# Nanobody substitutions against FAD assembly factor SdhE

Target, SdhE from Pseudomonadota: MDERAVERLKWRSRRGLLELDIVFERYWKLNGGEMAAAEAKVLEALLLLPDNDLLDLVMGRARAKDAASAALVEKLKAV

Starting nanobody, numbered sequentially along the chain: QVQLQESGGGLVQAGGSLRLSCAASGNIFIISGMGWYRQAPGKEREFVAAIDYGGRLYYADSVKGRFTISRDNAKNTVYLQMNSLKPEDTAVYYCASPREEYWGQGTQVTVSS

In silico complex, binder last:
Amino acid sequence: MDERAVERLKWRSRRGLLELDIVFERYWKLNGGEMAAAEAKVLEALLLLPDNDLLDLVMGRARAKDAASAALVEKLKAV
Amino acid sequence: QVQLQESGGGLVQAGGSLRLSCAASGNIFIISGMGWYRQAPGKEREFVAAIDYGGRLYYADSVKGRFTISRDNAKNTVYLQMNSLKPEDTAVYYCASPREEYWGQGTQVTVSS
């Protein structure tokens, strides 16, 4: 995994919404440095969502649209 | 109407320095963060550096130790200090708002050997 791509994702995950920022901080602690390209692609897609939509997914108030997104959302919920 | 404007590009010898500026206006506030990207001819745009709302800094490995991002909230401006420039740093440099929603027009940086 290209570290430049990971750094960009880290920056894009800083939403300024406390609950989301805490979740992503924990996520990066657990998954930092090296991450699978497939997971990075799914995360990049999730980060395209508006802040409130992403928050709803992570808080369990909404369902992900496909299996890959659902798997990553479950990982984010467990951090 | 342009709300992000890069400046400070130019021609410089390898080993030299440039400072780029990204001035934001309208409803764009650099306190929310800003990222720098670059695009060389025939290549895809790539991430260079960013500063987030909390002041945390992010750098691509290729520029760590050579480039420094900073901001001046009073001037609503983000800076990219580029030291020890190399020919491979030649590109058009863009600033972009968080989530890459708004982009500047770009400023050319050319590093000659």

All structures and binding changes described here are computational predictions, not observations.

## Y58->Q/Y59->N

In the binder's CDR2, Y58 rests against target K10 and W11, while Y59 grazes target E7. How does Y58->Q/Y59->N alter recognition of the target?

Predicted recognition worsens, and the starting sequence remains the working design. The variant has no reliable pose. Losing the aromatic ring beside target W11 is a plausible cause, but the two substitutions cannot be separated.

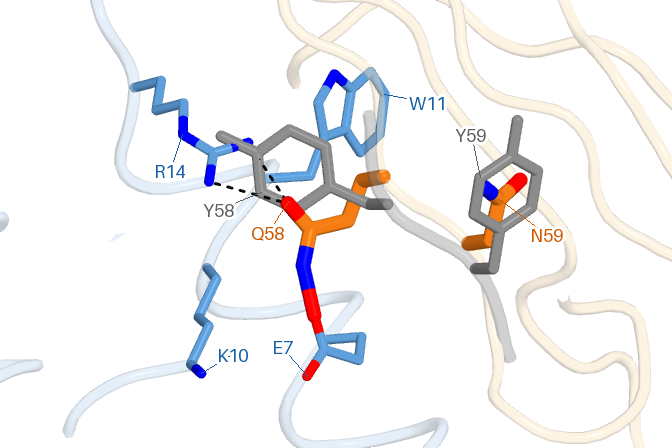
Y58->Q/Y59->N near target E7, K10, W11 and R14, with old side chains gray, new ones orange and target residues blue. In every panel, a dashed line is a polar contact in that particular model; a bond that most other predictions lack is treated as absent in the text.

## R56->N

R56, in CDR2, forms a salt bridge with target E25 but also lies near the positive target R14. Does R56->N bind more tightly than the working design?

No, predicted binding is essentially unchanged, and R56 stays. Asparagine only brushes target R14. The lost attraction and the relieved repulsion may roughly cancel.

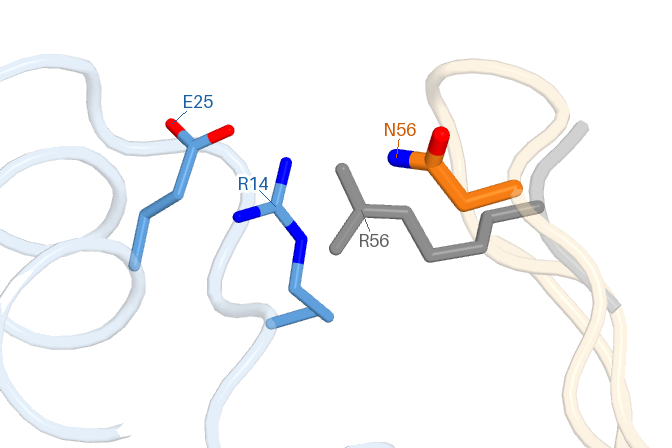
R56->N with target R14 and E25.

## G35->I

G35, in CDR1, makes slight contact with target W11. Is G35->I an improvement?

No, it is a large predicted step backward and is dropped. No dependable complex emerges. Glycine has no side chain, so a bulky, branched isoleucine probably takes up room that the target's tryptophan needs.

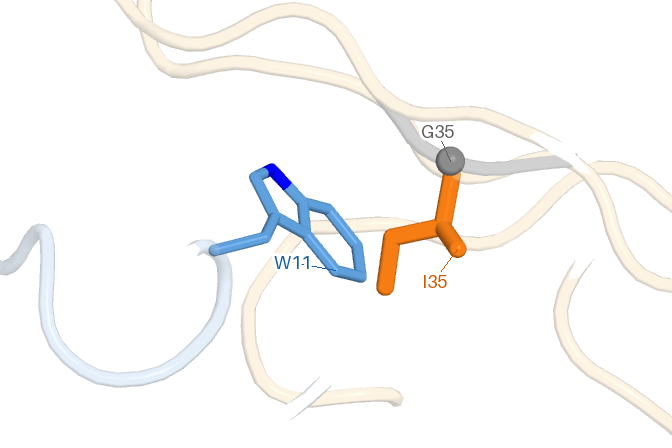
G35->I laid onto the earlier design's pose, with target W11.

## S32->N

S32, also in CDR1, has no lasting contact with the target. Would someone ordering S32->N expect better or worse binding?

Neither: the prediction is about the same, and serine stays. Asparagine finds no steady partner either, so this exchange of small polar residues appears to leave the interface alone.

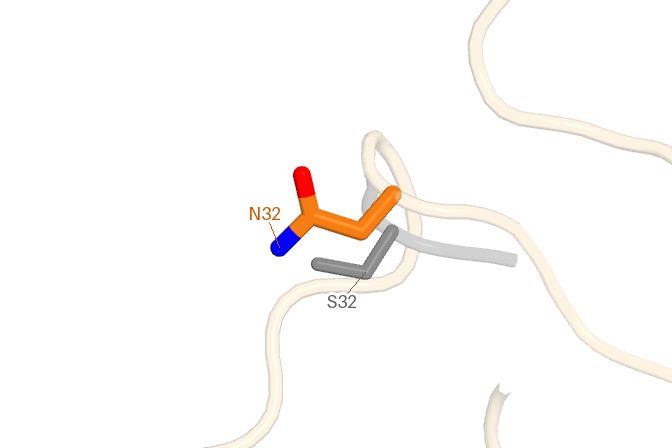
S32->N, with no target residue close enough to be drawn.

## Y53->T/S97->V

Y53, in CDR2, hydrogen-bonds to target R14 and D21 and lies against both, as well as target G16. S97, in CDR3, grazes target W11. What does Y53->T/S97->V do to recognition?

Predicted recognition worsens sharply, so neither substitution is kept. The variant cannot be placed with confidence. Threonine probably lacks tyrosine's reach, and valine may crowd target W11; either could be responsible.

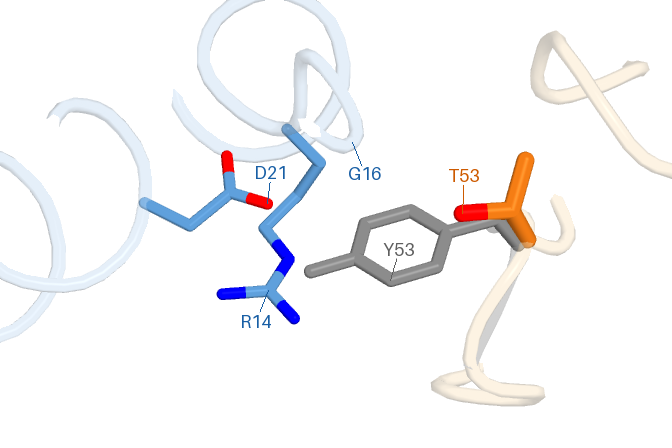
Y53->T laid onto the earlier design's pose, with target R14, G16 and D21.

## F29->S/R99->K

F29, in CDR1, makes no steady target contact. R99, in CDR3, forms a salt bridge with target D51 while sitting near the like-charged target R15. Does F29->S/R99->K bind more tightly?

Yes, it is predicted to, and it becomes the working design. S29 remains clear of the target, and K99 keeps both the bridge and the like-charged neighbour. Elsewhere, binder Y37 gains a hydrogen bond to target R8, and the backbone of binder I51 gains one to target W11. A subtle reseating may explain the gain, which cannot be assigned to either substitution.

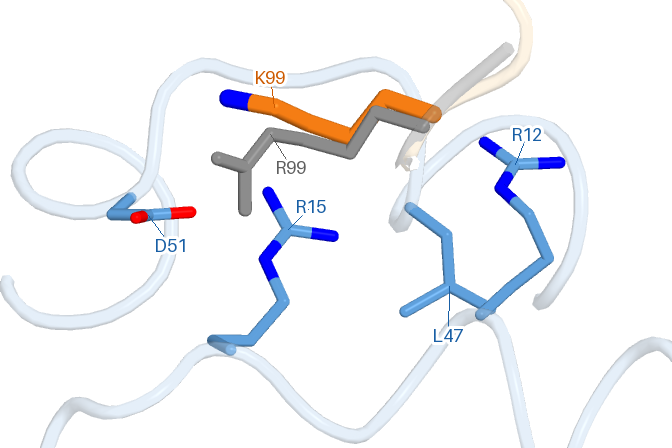
R99->K with target R12, R15, L47 and D51.

## A50->P

The small A50, in CDR2, sits against target W11. Does A50->P improve on the working design?

No, predicted binding falls steeply, and alanine stays. The pose becomes uncertain. Proline constrains the backbone and lacks an amide hydrogen, so it may distort the strand that supports the target's tryptophan.

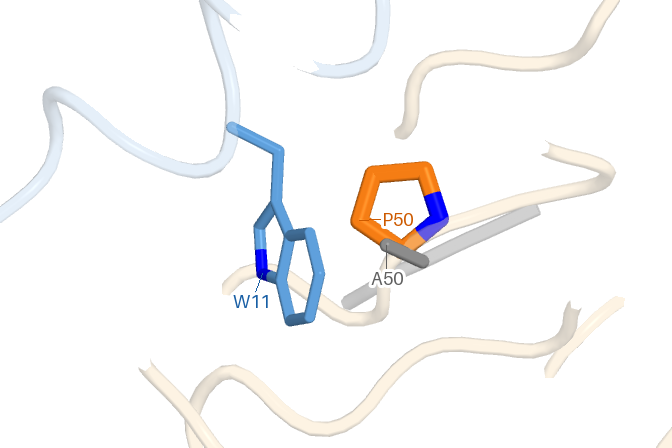
A50->P laid onto the earlier design's pose, with target W11.

## E100->K

E100, in CDR3, forms salt bridges with target R8 and R12 and leans on the latter. Is E100->K likely to bind better or worse?

Far worse, according to the prediction, and it is discarded. No trustworthy pose is found. Lysine puts a positive charge beside the target's arginines, presumably turning attraction into repulsion.

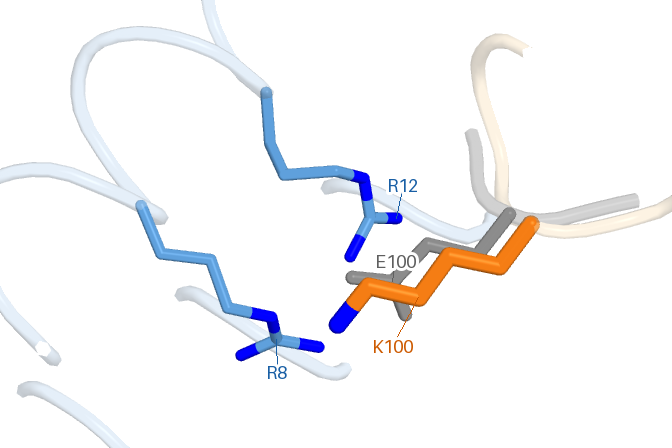
E100->K laid onto the earlier design's pose, with target R8 and R12.

## E100->Q

Glutamine is a neutral near-copy of the glutamate that pairs with target R8 and R12. How does E100->Q affect recognition?

Predicted recognition is much worse, and E100 stays. Again there is no reliable pose. Since glutamine retains the size and can still form hydrogen bonds, the negative charge itself seems to be needed.

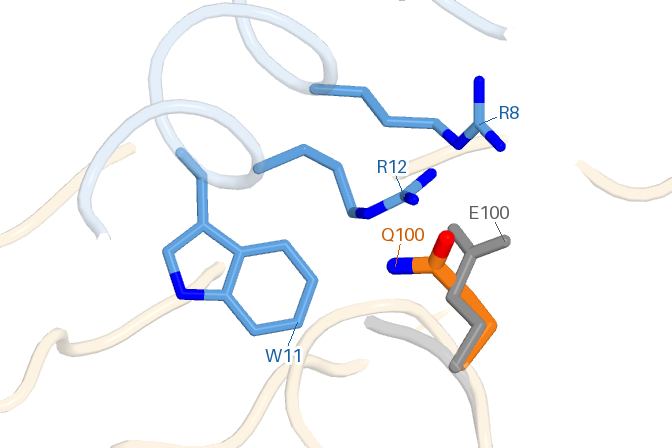
E100->Q laid onto the earlier design's pose, with target R8, W11 and R12.

## Y58->R/K99->R

Binder Y58 lies against target K10 and W11, and binder K99 pairs with target D51. Does Y58->R/K99->R tighten binding?

No, predicted binding is far weaker, and both substitutions are dropped. The complex is poorly defined. Position 58 is the likelier cause, since arginine there trades a ring for a positive charge near target K10, whereas the starting design accommodated R99. This pair alone cannot settle it.

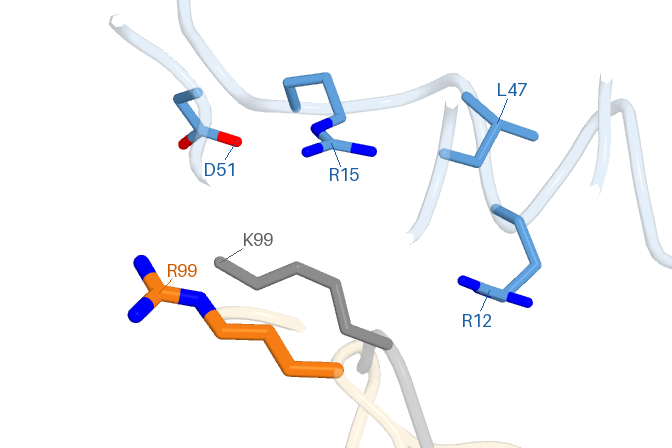
K99->R laid onto the earlier design's pose, with target R12, R15, L47 and D51.

## E100->R

Binder E100 still bridges to target R8 and R12. Is E100->R, with its longer side chain, an improvement?

No, it is a major predicted setback, with no convincing pose, and glutamate is retained. Lysine, glutamine and arginine all remove the negative charge, which strengthens the inference that this basic patch wants an acid.

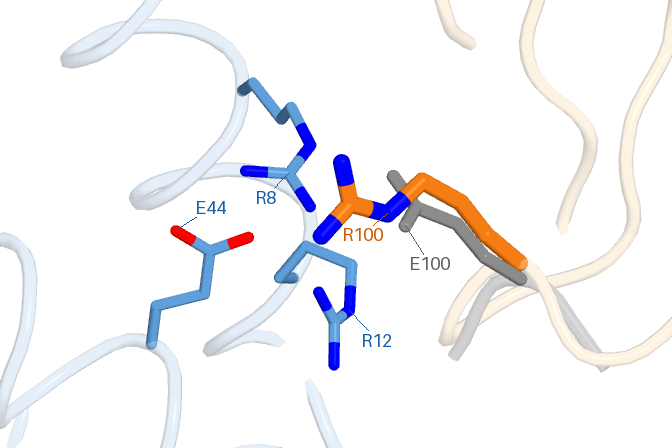
E100->R laid onto the earlier design's pose, with target R8, R12 and E44.

## Y59->R

Y59, in CDR2, only grazes target E7. Would Y59->R be worth ordering for its binding?

Yes, predicted binding is far better, and this becomes the working design. R59 hydrogen-bonds to target E7 through its backbone. Binder F47 now also meets target R4, and binder Y58 reaches target E7 and R14. A positive charge may suit the acidic surroundings of target E7, but no salt bridge appears, so the contacts only partly explain so large a gain.

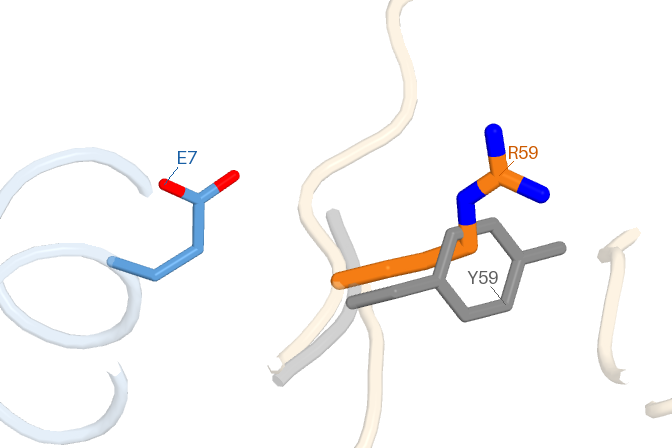
Y59->R with target E7.

## P98->N

P98, in CDR3, makes only light contact with target W11. How does P98->N change recognition?

Predicted recognition improves, and N98 joins the working design. It nestles against target W11 and R12, hydrogen-bonds to the W11 backbone and to R15, and uses its own backbone to bond to R12. Proline has no hydrogen-bond donors, which probably explains asparagine's advantage here.

Binder S32 also gains a hydrogen bond to target D51, binder K99 settles against target P50, and binder E100 nears the like-charged target E44. Binder F47 and Y53 lose their packing against target R4 and R14, respectively.

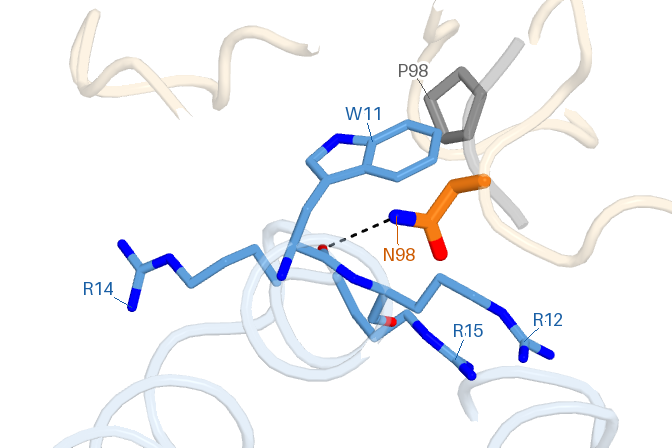
P98->N with target W11, R12, R14 and R15.

## K99->D

Binder K99 lies along target R15 and P50, near the positive charge of R15, and bridges to target D51. Does K99->D bind more tightly?

No, predicted binding is weaker, and lysine stays. D99 merely brushes target R12. Binder S32 and N98 pick up hydrogen bonds to the target R14 backbone, but S32 loses target D51, and N98 loses its packing on target R12 and its bond to R15. Aspartate is probably too short to fill the site and may be repelled by target D51.

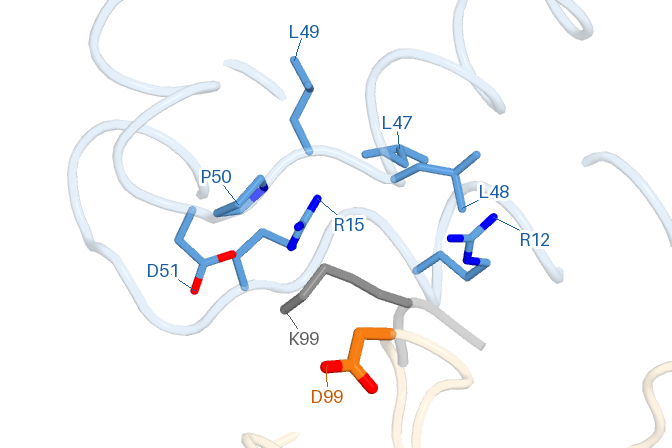
K99->D with target R12, R15, L47, L48, L49, P50 and D51.

## R56->Y/N98->S

Binder R56 now only skims target E25, while binder N98 is engaged with target W11, R12 and R15. Is R56->Y/N98->S an improvement?

No, it is a predicted step backward and is not kept. Y56 has no steady partner, and S98 just grazes target W11. Binder Y53 regains packing on target R14, but the links from binder S32, F47 and K99 to target D51, W11 and P50, respectively, disappear. Serine's shorter reach is the likelier cause, given that R56->N mattered little, though neither substitution is isolated.

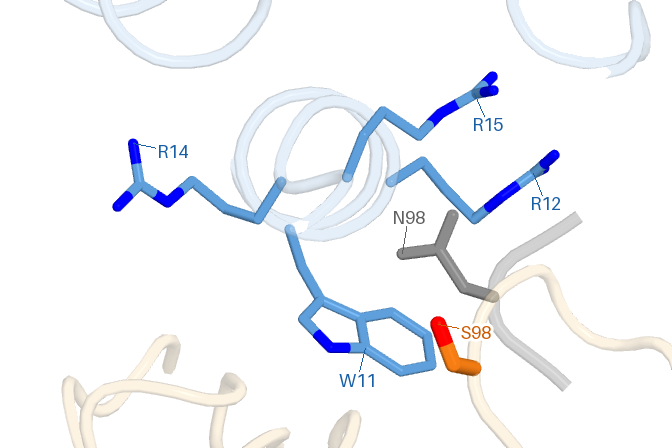
N98->S with target W11, R12, R14 and R15.

## K99->R

Binder K99 rests on target R15 and P50 and pairs with target D51. Should K99->R on its own bind better or worse?

Neither: predicted binding is about the same, and K99 stays. Arginine gives up the salt bridge but lies against target R15, L49 and P50 and hydrogen-bonds to the backbones of target L48 and L49. Either long, basic side chain seems to serve. This points to Y58->R as the trouble in the earlier pair, although the background has since changed.

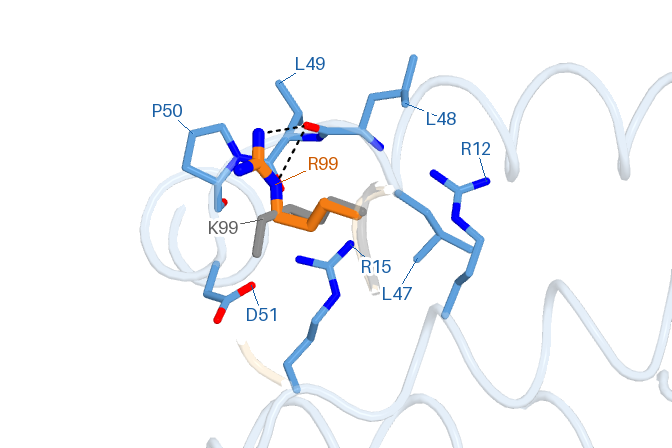
K99->R with target R12, R15, L47, L48, L49, P50 and D51.

## I28->T/M34->I

In CDR1, I28 has no lasting target contact and M34 lightly touches target W11. How does I28->T/M34->I alter recognition?

Predicted recognition worsens greatly, and the variant is set aside. The substituted positions contact the target much as before. Binder Y37 trades packing on target W11 for a hydrogen bond, binder S32 switches from target D51 to the R15 backbone, binder Y53 leaves target G16, and binder R56 approaches the like-charged target R14. CDR1 may be reshaped, but neither substitution can be singled out.

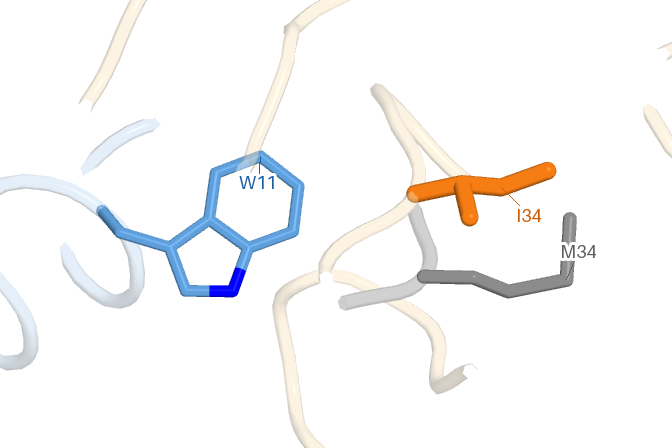
M34->I with target W11.

## What SdhE wants from a binder

The best design carries F29->S/Y59->R/P98->N/R99->K and is predicted to bind far better than the start, with a confidently modelled interface.

Final sequence: QVQLQESGGGLVQAGGSLRLSCAASGNISIISGMGWYRQAPGKEREFVAAIDYGGRLYRADSVKGRFTISRDNAKNTVYLQMNSLKPEDTAVYYCASNKEEYWGQGTQVTVSS

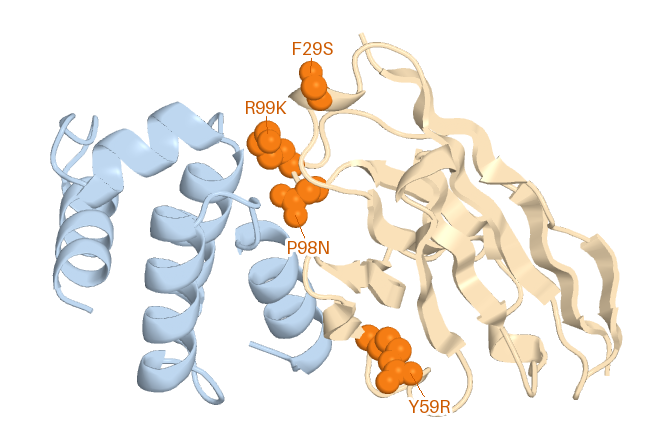
The final complex, with the target pale blue, the binder pale orange and side chains that differ from the start as orange spheres.

The predictions favor a snug seat for target W11, built from the binder's aromatic Y37, F47 and Y58 and its small A50, with glycine at 35 apparently leaving room. They also favor acids facing the target's arginines. Binder E100 pairs with target R8 and tolerates none of the replacements tried, while the untested binder E46 and D52 pair with target R4 and R14.

In CDR3, the predictions favor a hydrogen-bonding asparagine at 98 and a long, basic residue at 99. In CDR2, they favor arginine at 59, although it holds no steady target contact in the final model, and keeping tyrosine at 53 against target R15 and G16.

They argue against bulk at binder position 35, proline at 50, an acid at 99, and a neutral or positive residue at 100. On the less certain evidence of paired substitutions, they also discourage removing the rings at 53 and 58, shortening N98, or changing I28 and M34 together.